The target is an AB hydrolase-1 domain-containing protein from Actinomycetes, possibly a single domain of it.

Target sequence: MPYTRVDDVSIYFETEGNPADPAIVLISGGGAQLISWDDRLVELLVAEGFHVVRMDNRDTGLSQRFGGDEEIDGGYDLSDMADDVVRVLDELDITAAHLVGHSMGGMMAQTAAIEHPERVLSLGADAPAQHVPR

Starting minibinder sequence: SPPVSPEERAERHRMLRAMAARAIELLEEYERTGDEEVLHSFWGYVNAGQMIARSVGEPEMLAEVNELARKMREAERARQ

Predicted complex (target, then binder):
């Protein structure tokens, strides 16, 4: 079963394409399961020589449920969710990957690039950069 | 990163064209339906497309993908 195990955090993920190809991780927005990605997008990326990884965010789909009721964000933050991306990379023995995220998934990708820059090859996200000085 | 070969650039361009065409279909569907899964799929194509267009130096394709992003933001606001 394709789940992470590290830190007792269980994140469900699926892969397509050749594991030897450069990896792209598709990171869903809040409440969206990995099945929300268009299968045609995955097919196009695989055909172009990418190893495509999709994951269910914590509290979503087949991934672990978190948080106590007194916590606004379920007892975790964006850094914890960015660590989940790294857990998926570790489980797959992927040193570094391209990250593509929408909405909250874009914020997770940006956070992963800031906190784990050695694990992120490039970034595709639809949010403004969160650390750009004014 | 090493330079992208002419053959690889041509393949990336064809992929970007296919992604943009699909993103247009999804934008039109979202305008009709407001379906959040359609919206999610649209942003998949745009975000991946922007990443790829930057990596291979396709500024015309990047501009097209950015315009689709702008149109979707407008469509999202119209439904609020």
């Amino acid at each position: 079963m394709p789940y992470t195990r590290v830190d007792d955090v269980s994140i469900y993920f699926e892969t397509e394409g050749n594991p030897a190809d450069p990896a792209i991780v598709l990171i869903s927005g809040g409440g969206a399961q990995l099945i929300s990605w268009d299968d045609r997008l995955v097919e196009l990326l695989v055909a172009e020589g990418f190893h495509v990884v999709r994951m269910d965010n914590r509290d979503t789909g087949l991934s672990q449920r978190f948080g106590g009721d007194e916590e606004i964000d379920g007892g975790y933050d964006l850094s914890d969710m960015a660590d989940d991306v790294v857990r998926v990379l570790d489980e797959l023995d992927i040193t570094a990957a391209h990250l593509v995220g929408h909405s909250m998934g874009g914020m997770m990708a940006q956070t992963a690039a800031i906190e784990h820059p050695e694990r992120v090859l490039s970034l595709g996200a639809d949010a403004p950069a969160q650390h750009v000085p004014r | 990163s090493p330079p992208v070969s002419p053959e690889e650039r041509a393949e990336r361009h064809r992929m970007l064209r296919a992604m943009a065409a699909r993103a247009i279909e999804l934008l039109e569907e979202y305008e009709r339906t407001g379906d959040e899964e359609v919206l999610h799929s649209f942003w998949g194509y745009v975000n991946a497309g922007q990443m790829i267009a930057r990596s291979v130096g396709e500024p015309e394709m990047l501009a097209e993908v950015n315009e689709l992003a702008r149109k979707m933001r407008e469509a999202e606001r119209a439904r609020q």

Every structure and outcome here reflects how a predictive model sees the interface, and none was measured in a laboratory.

The first trial makes the replacements Y45I/R73E, and predicted binding is weaker. Tyr45, on the binder's second helix, lies against the target's Asp38 and Leu41, hydrogen bonding to Asp38 and to the backbone of Leu41. Isoleucine has no polar group and keeps only the packing on Leu41. On the third helix, Arg73 grazes the target's Asp126, whereas Glu73, now of the same charge as that aspartate, finds no steady partner. Either change could be responsible, and the starting sequence remains the working design.

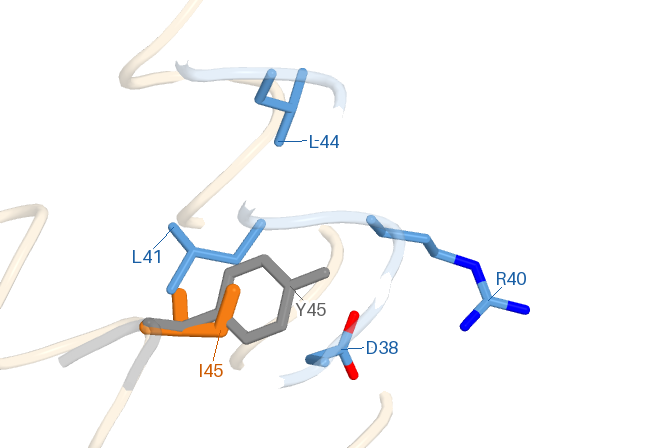
Y45I beside the target's Asp38, Arg40, Leu41 and Leu44, with the old side chain gray, the new one orange and target residues blue. Throughout, dashed lines are the polar contacts of just the one model drawn; the text follows the consensus of the predictions, so the two can differ.

R73K comes next and leaves predicted binding about the same. Lysine keeps the positive charge but gives up the faint contact with the target's Asp126. That contact seems to matter little at this stage, although this does not show that an acid is harmless here. Arg73 stays.

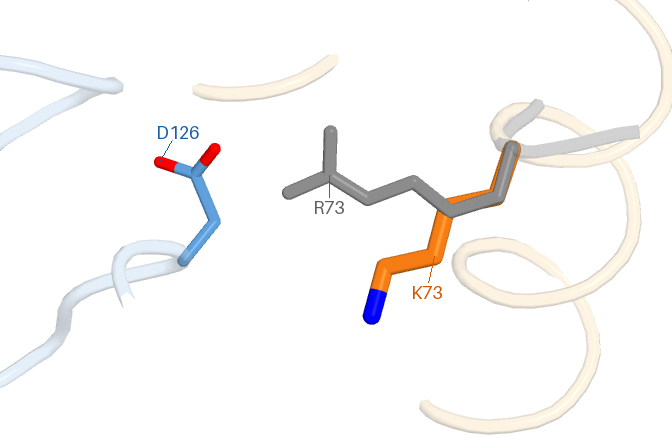
R73K near the target's Asp126.

With W43Y/N47V, both on the second helix, the score is essentially level. Trp43 rests on the target's His102 and Asp126, while the smaller tyrosine reaches only His102. Asn47 hydrogen bonds to the backbone of the target's Gly101 and Asp126. Valine cannot, but packs against a wider patch that includes Trp37, Val100 and His102. Elsewhere the binder's Gln50 gains a hydrogen bond to the target's Ala125 backbone, and its Arg22 loses a salt bridge to Asp38. New packing may offset the lost polar bonds, and the pair is not kept.

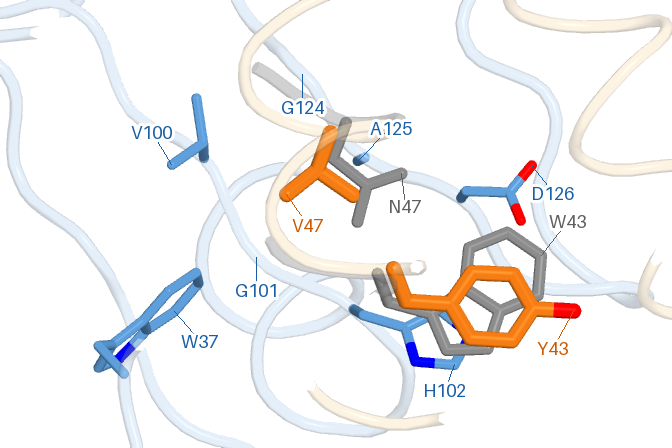
W43Y/N47V among the target's Trp37, Val100, Gly101, His102, Gly124, Ala125 and Asp126.

W43N underperforms in silico. Asparagine still touches the target's His102 and even hydrogen bonds to it, but no longer covers Asp126. The binder's Arg22 and Tyr45 also lose their polar links to the target's Asp38. Since tyrosine was tolerated in the preceding pair without reaching Asp126, the likelier explanation is that position 43 benefits from a broad aromatic surface, which a small amide cannot supply. Trp43 is retained.

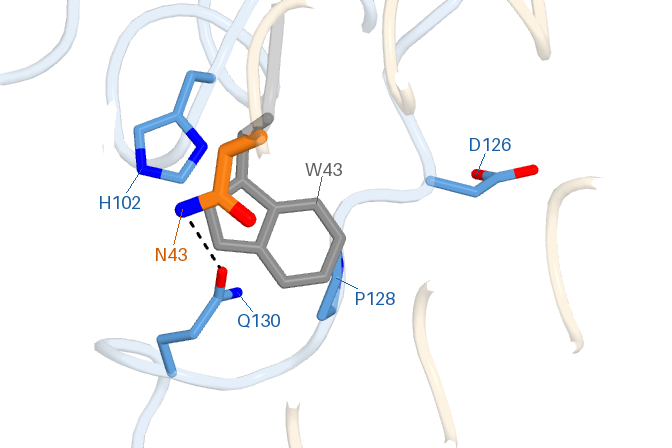
W43N with the target's His102, Asp126, Pro128 and Gln130.

Reversing a charge on the first helix with R22D makes no appreciable difference in silico. Arg22 forms a salt bridge with the target's Asp38 but also sits against the like-charged Arg40. Aspartate switches partners and pairs with Arg40, while the binder's Tyr45 loses its hydrogen bond to Asp38. With both charges present on this part of the target, neither sign appears to have an advantage, and the working design keeps Arg22.

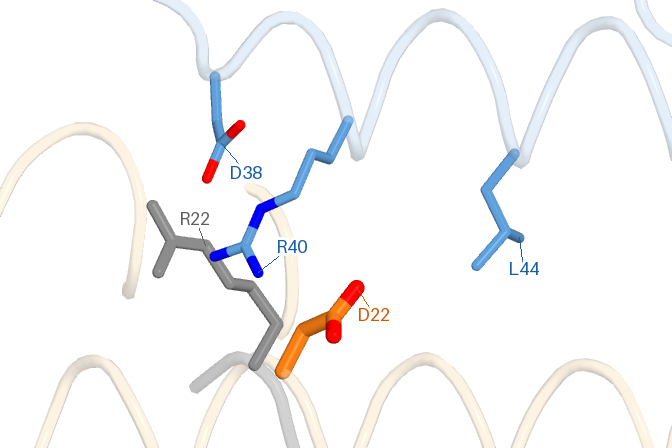
R22D near the target's Asp38, Arg40 and Leu44.

M51L also scores about even with the working design. Met51, on the second helix, packs against the target's Ile24, His98, Ser122 and Leu123, in and beside its strands. The shorter, branched leucine keeps all of these except Ile24. Reaching that residue apparently adds little, and the replacement is not carried forward.

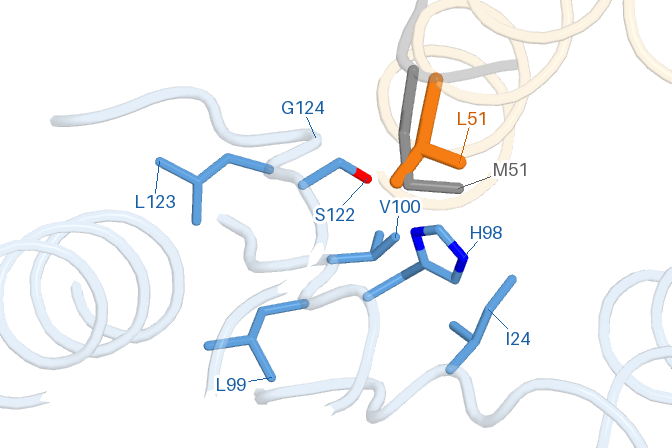
M51L against the target's Ile24, His98, Leu99, Val100, Ser122, Leu123 and Gly124.

The next trial, E11R/Q50R, brings a predicted gain. On the first helix, Glu11 sits close to the target's Glu48, and arginine turns that repulsion into a salt bridge. On the second, Gln50 only brushes the target's Ala125, whereas Arg50 hydrogen bonds to its backbone and pairs with Asp126. The binder's Ala48 also settles onto the target's Leu41, though some contacts go, including the salt bridge from the binder's Arg22 to Asp38. Both replacements bring positive charge to a target acid, which plausibly helps, but this trial cannot divide the credit. Both enter the working design.

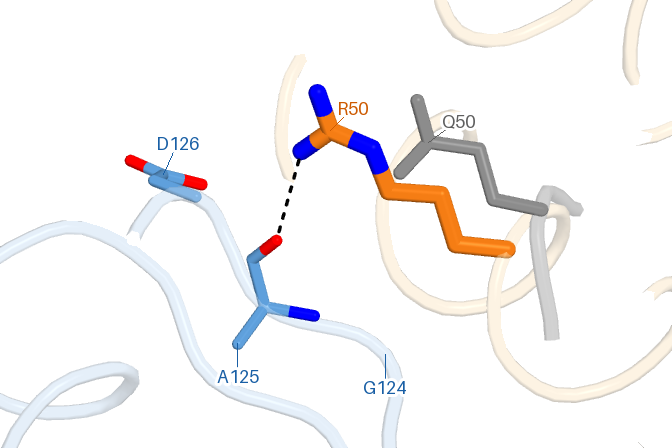
Q50R beside the target's Gly124, Ala125 and Asp126.

M15L outperforms that new working design in silico. Met15, on the first helix, lies on a mostly greasy patch of the target formed by Leu44, Leu45, Glu48 and Phe50. Leucine covers much the same ground, apart from Leu45 in this model, and one helical turn away the binder's Met19 now packs on the target's Leu41. A less flexible hydrophobic side chain may seat the helix better, since position 15 itself gains no new partner. Leu15 is carried forward.

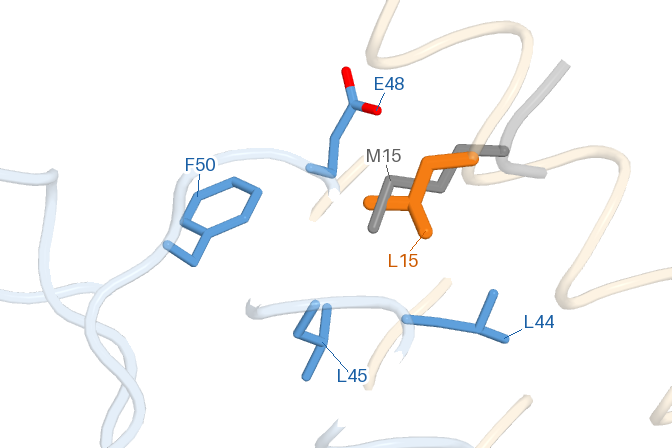
M15L against the target's Leu44, Leu45, Glu48 and Phe50.

R12P/M51E produces a large predicted loss. Before the change, the binder's Arg12 packs on the target's Phe50, and Met51 contacts the target's Ile24, His98, Val100, Ser122 and Leu123. Afterward the model cannot place the binder with confidence, so there are no new contacts to compare. Proline could disrupt the first helix, and glutamate would put a charge against a largely nonpolar surface. Either might be enough, and both are dropped.

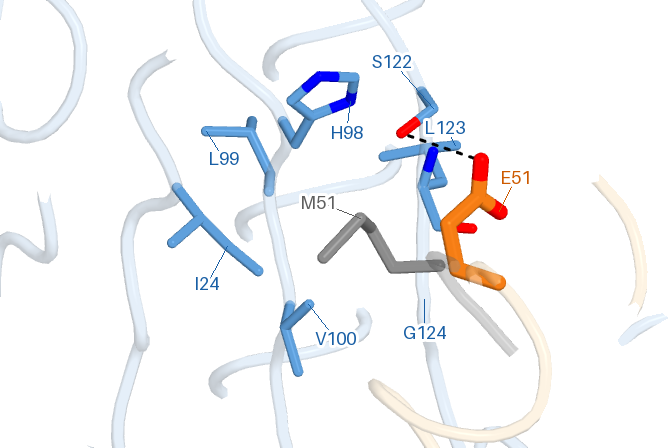
M51E with the target's Ile24, His98, Leu99, Val100, Ser122, Leu123 and Gly124.

With M51A, predicted binding is stronger. Alanine gives up methionine's packing on the target's strands, and position 51 instead makes a backbone hydrogen bond to the target's Ser122. Elsewhere the binder's Ala48 packs on the target's Val100, and its Arg14 forms a salt bridge with Glu48. A small side chain that suits a helix may let the binder lie closer to the target, a benefit the still bulky leucine would not have offered. Ala51 joins the working design.

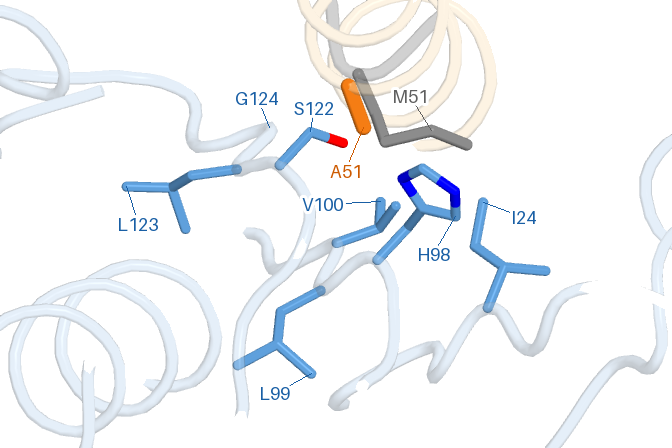
M51A facing the target's Ile24, His98, Leu99, Val100, Ser122, Leu123 and Gly124.

The pair E8D/S55M is inferior by the score. Glu8, early in the first helix, has only a glancing contact with the target's Pro22, which the shorter aspartate loses. Ser55, on the second helix, skims the target's His98 and Ser122, while methionine packs on Phe50 and His98. The binder's Arg11 gains polar contacts with the target's Ala47 and Glu48, but Met19 leaves the target's Leu41 and Tyr45 loses its hydrogen bond to Asp38. Added bulk at 55 may shift the helices, though the effect of Asp8 cannot be separated out. Neither is kept.

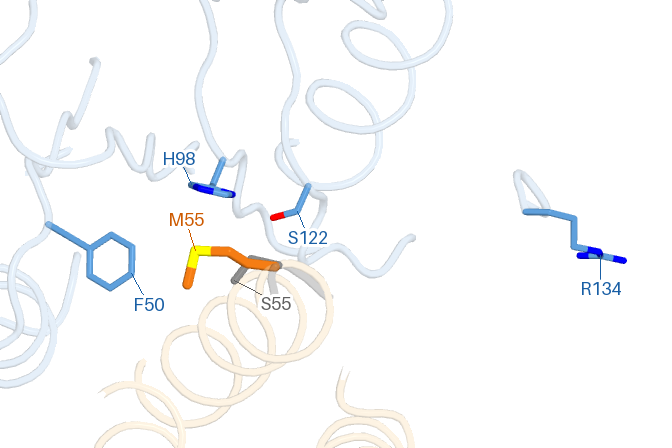
S55M near the target's Phe50, His98, Ser122 and Arg134.

Predicted binding is far weaker with A51P. Proline packs on the target's Leu123 and Gly124, but the backbone hydrogen bond to Ser122 is gone. The binder's Ala48 also comes off the target's Leu41, and Arg50 loses its bond to the Ala125 backbone, although Arg22 regains its salt bridge to Asp38. Proline lacks a backbone NH and tends to kink helices, so it probably distorts this closely fitted stretch. Ala51 stays.

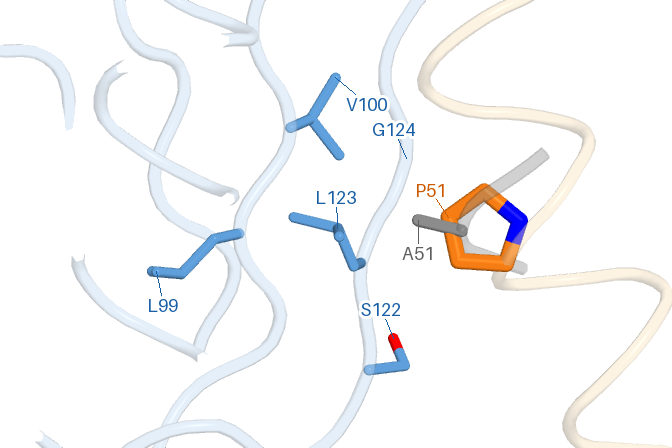
A51P against the target's Leu99, Val100, Ser122, Leu123 and Gly124.

R14E/S55I underperforms by a wide margin in silico. Arg14, on the first helix, forms a salt bridge with the target's Glu48, whereas Glu14 carries a like charge and makes no lasting contact. Ile55 packs on the target's Phe50 and His98, as methionine did, and once again the binder's Met19 loses the target's Leu41. That repeated loss suggests crowding at 55, perhaps compounded by the charge reversal, but neither replacement is tested alone. The working design is unchanged.

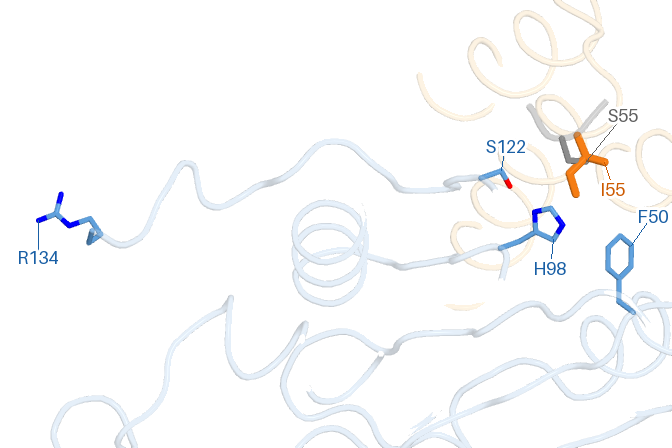
S55I near the target's Phe50, His98, Ser122 and Arg134.

A51K gives a large predicted loss. The binder adopts a different pose, in which Lys51 lies against the target's Ala125 and the backbone hydrogen bond to Ser122 is absent. Methionine and leucine were both accommodated here, so size alone is an unlikely cause. More probably, the original pose cannot bury a charge at this spot, which would also fit the result of the pair containing Glu51. Alanine is retained.

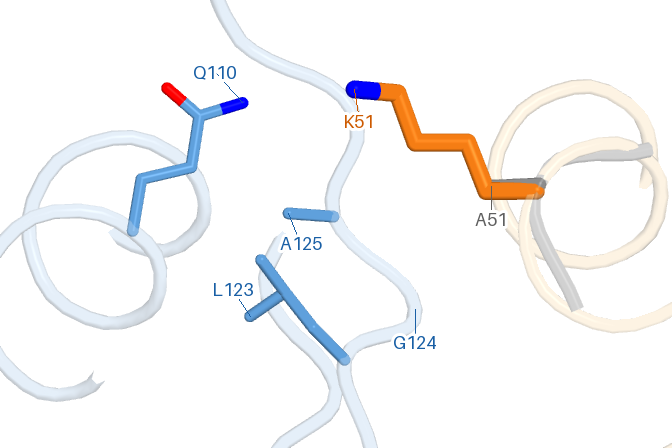
A51K near the target's Gln110, Leu123, Gly124 and Ala125, with the old binder laid onto the new pose.

Restoring the original glutamine with R50Q leaves the score much as it was. In the current working design, Arg50 hydrogen bonds to the backbone of the target's Ala125 but no longer pairs with Asp126, and glutamine makes the same bond. Around the target's Asp38, a hydrogen bond from the binder's Ser41 replaces that from Tyr45, while the binder's Asn47 trades its bond to Gly101 for one to His102. Positive charge at 50 thus looks dispensable in this setting, hinting that Arg11 mattered more in the earlier pair. Arg50 remains.

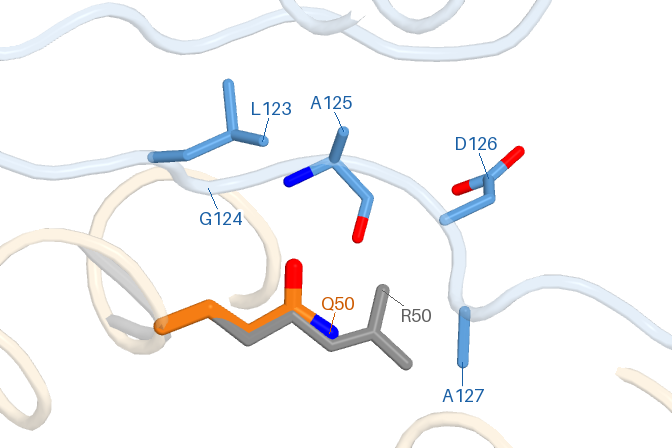
R50Q beside the target's Leu123, Gly124, Ala125, Asp126 and Ala127.

A18K/Y45H has no clear effect on predicted binding. Lys18, on the first helix, keeps alanine's contact with the target's Leu44 and adds a salt bridge to Glu48. His45 still packs on the target's Asp38 and Leu41 but lacks tyrosine's hydrogen bonds, and the binder's Ser41 bonds to Asp38 instead. The two replacements may offset each other, or both may be neutral. They are not adopted.

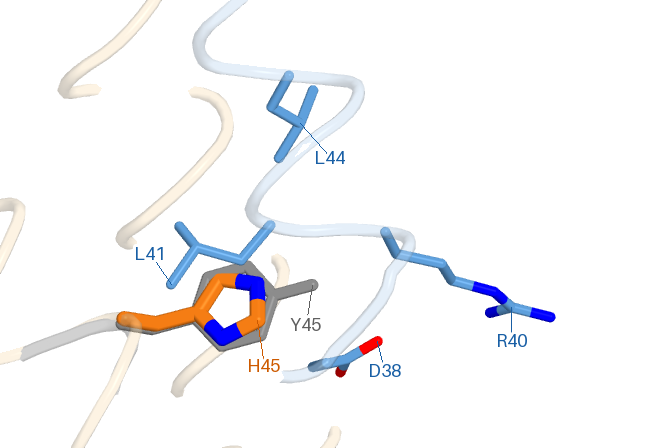
Y45H near the target's Asp38, Arg40, Leu41 and Leu44.

L15H is far inferior by the score. In the working design, Leu15 covers the target's Leu44, Leu45, Glu48 and Phe50. Histidine hydrogen bonds to Glu48 and packs against it, but abandons the hydrophobic residues. Much of the first helix lets go as well: Arg12 loses the target's Phe50, Arg14 loses Glu48, and Met19 loses Leu41. New contacts from the binder's His40 and Arg73 do not compensate. Together with the methionine and leucine results, this points to position 15 as a hydrophobic anchor, and leucine stays.

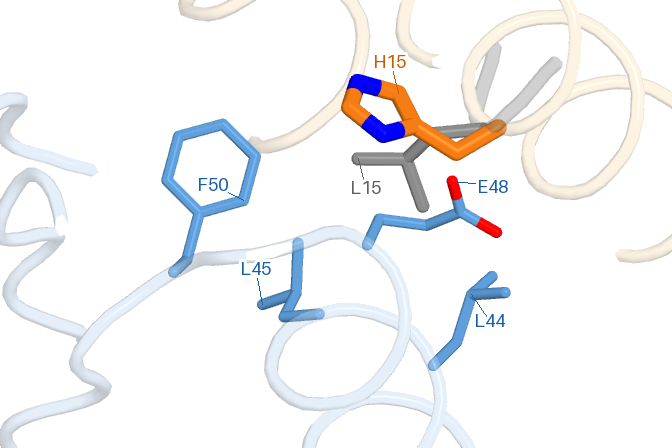
L15H against the target's Leu44, Leu45, Glu48 and Phe50.

S41R yields neither a predicted gain nor a predicted loss. Ser41, on the second helix, touches the target's Asp38. Arginine does too, without forming the salt bridge its charge might suggest, and the binder's neighboring His40 stops packing on the target's Ser36. Merely being near an acid seems insufficient, and Ser41 is retained.

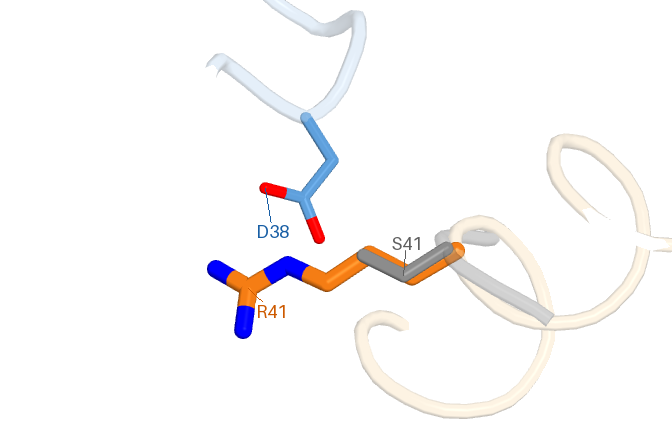
S41R beside the target's Asp38.

The best design overall carries E11R/M15L/Q50R/M51A. Its predicted binding is far stronger than that of the starting design, and its interface is modelled with confidence.

Final minibinder sequence: SPPVSPEERARRHRLLRAMAARAIELLEEYERTGDEEVLHSFWGYVNAGRAIARSVGEPEMLAEVNELARKMREAERARQ

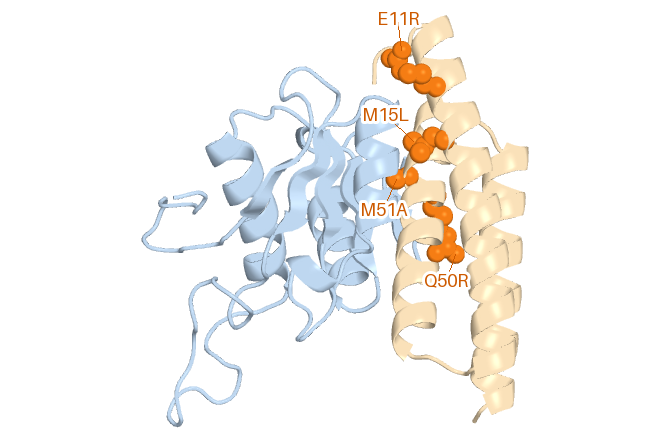
The whole final complex, with the target pale blue, the binder pale orange and side chains that differ from the start as orange spheres.

On the binder's first helix, the predictions favor a hydrophobic anchor at 15, with leucine the best of those tried, against the target's Leu44, Leu45 and Phe50. Arg12, Ala18 and Met19 extend that packing. They also lean toward positive charge facing the target's Glu48. Arg14 supplies the salt bridge in the final model, though the evidence for both 11 and 14 comes from paired replacements.

On the second helix, the predictions favor alanine at 51, close to the target's Ser122, with Ala48 resting on Leu41 and Val100. Position 43 appears to want an aromatic ring over the target's His102, and 45 may prefer a polar ring across Asp38 and Leu41. Asn47 and Arg50 bond to the target's backbone, although valine at 47 is tolerated alongside Tyr43, and glutamine serves at 50. Positions 22, 41 and 73 are indifferent to the single replacements tried.

The predictions disfavor histidine at 15, asparagine at 43, and proline or lysine at 51. Paired trials also caution against proline at 12, acids at 14 and 51, and bulky side chains at 55. Overall, they favor close, nonpolar seating of the first two helices, which an added hydrogen bond does not replace.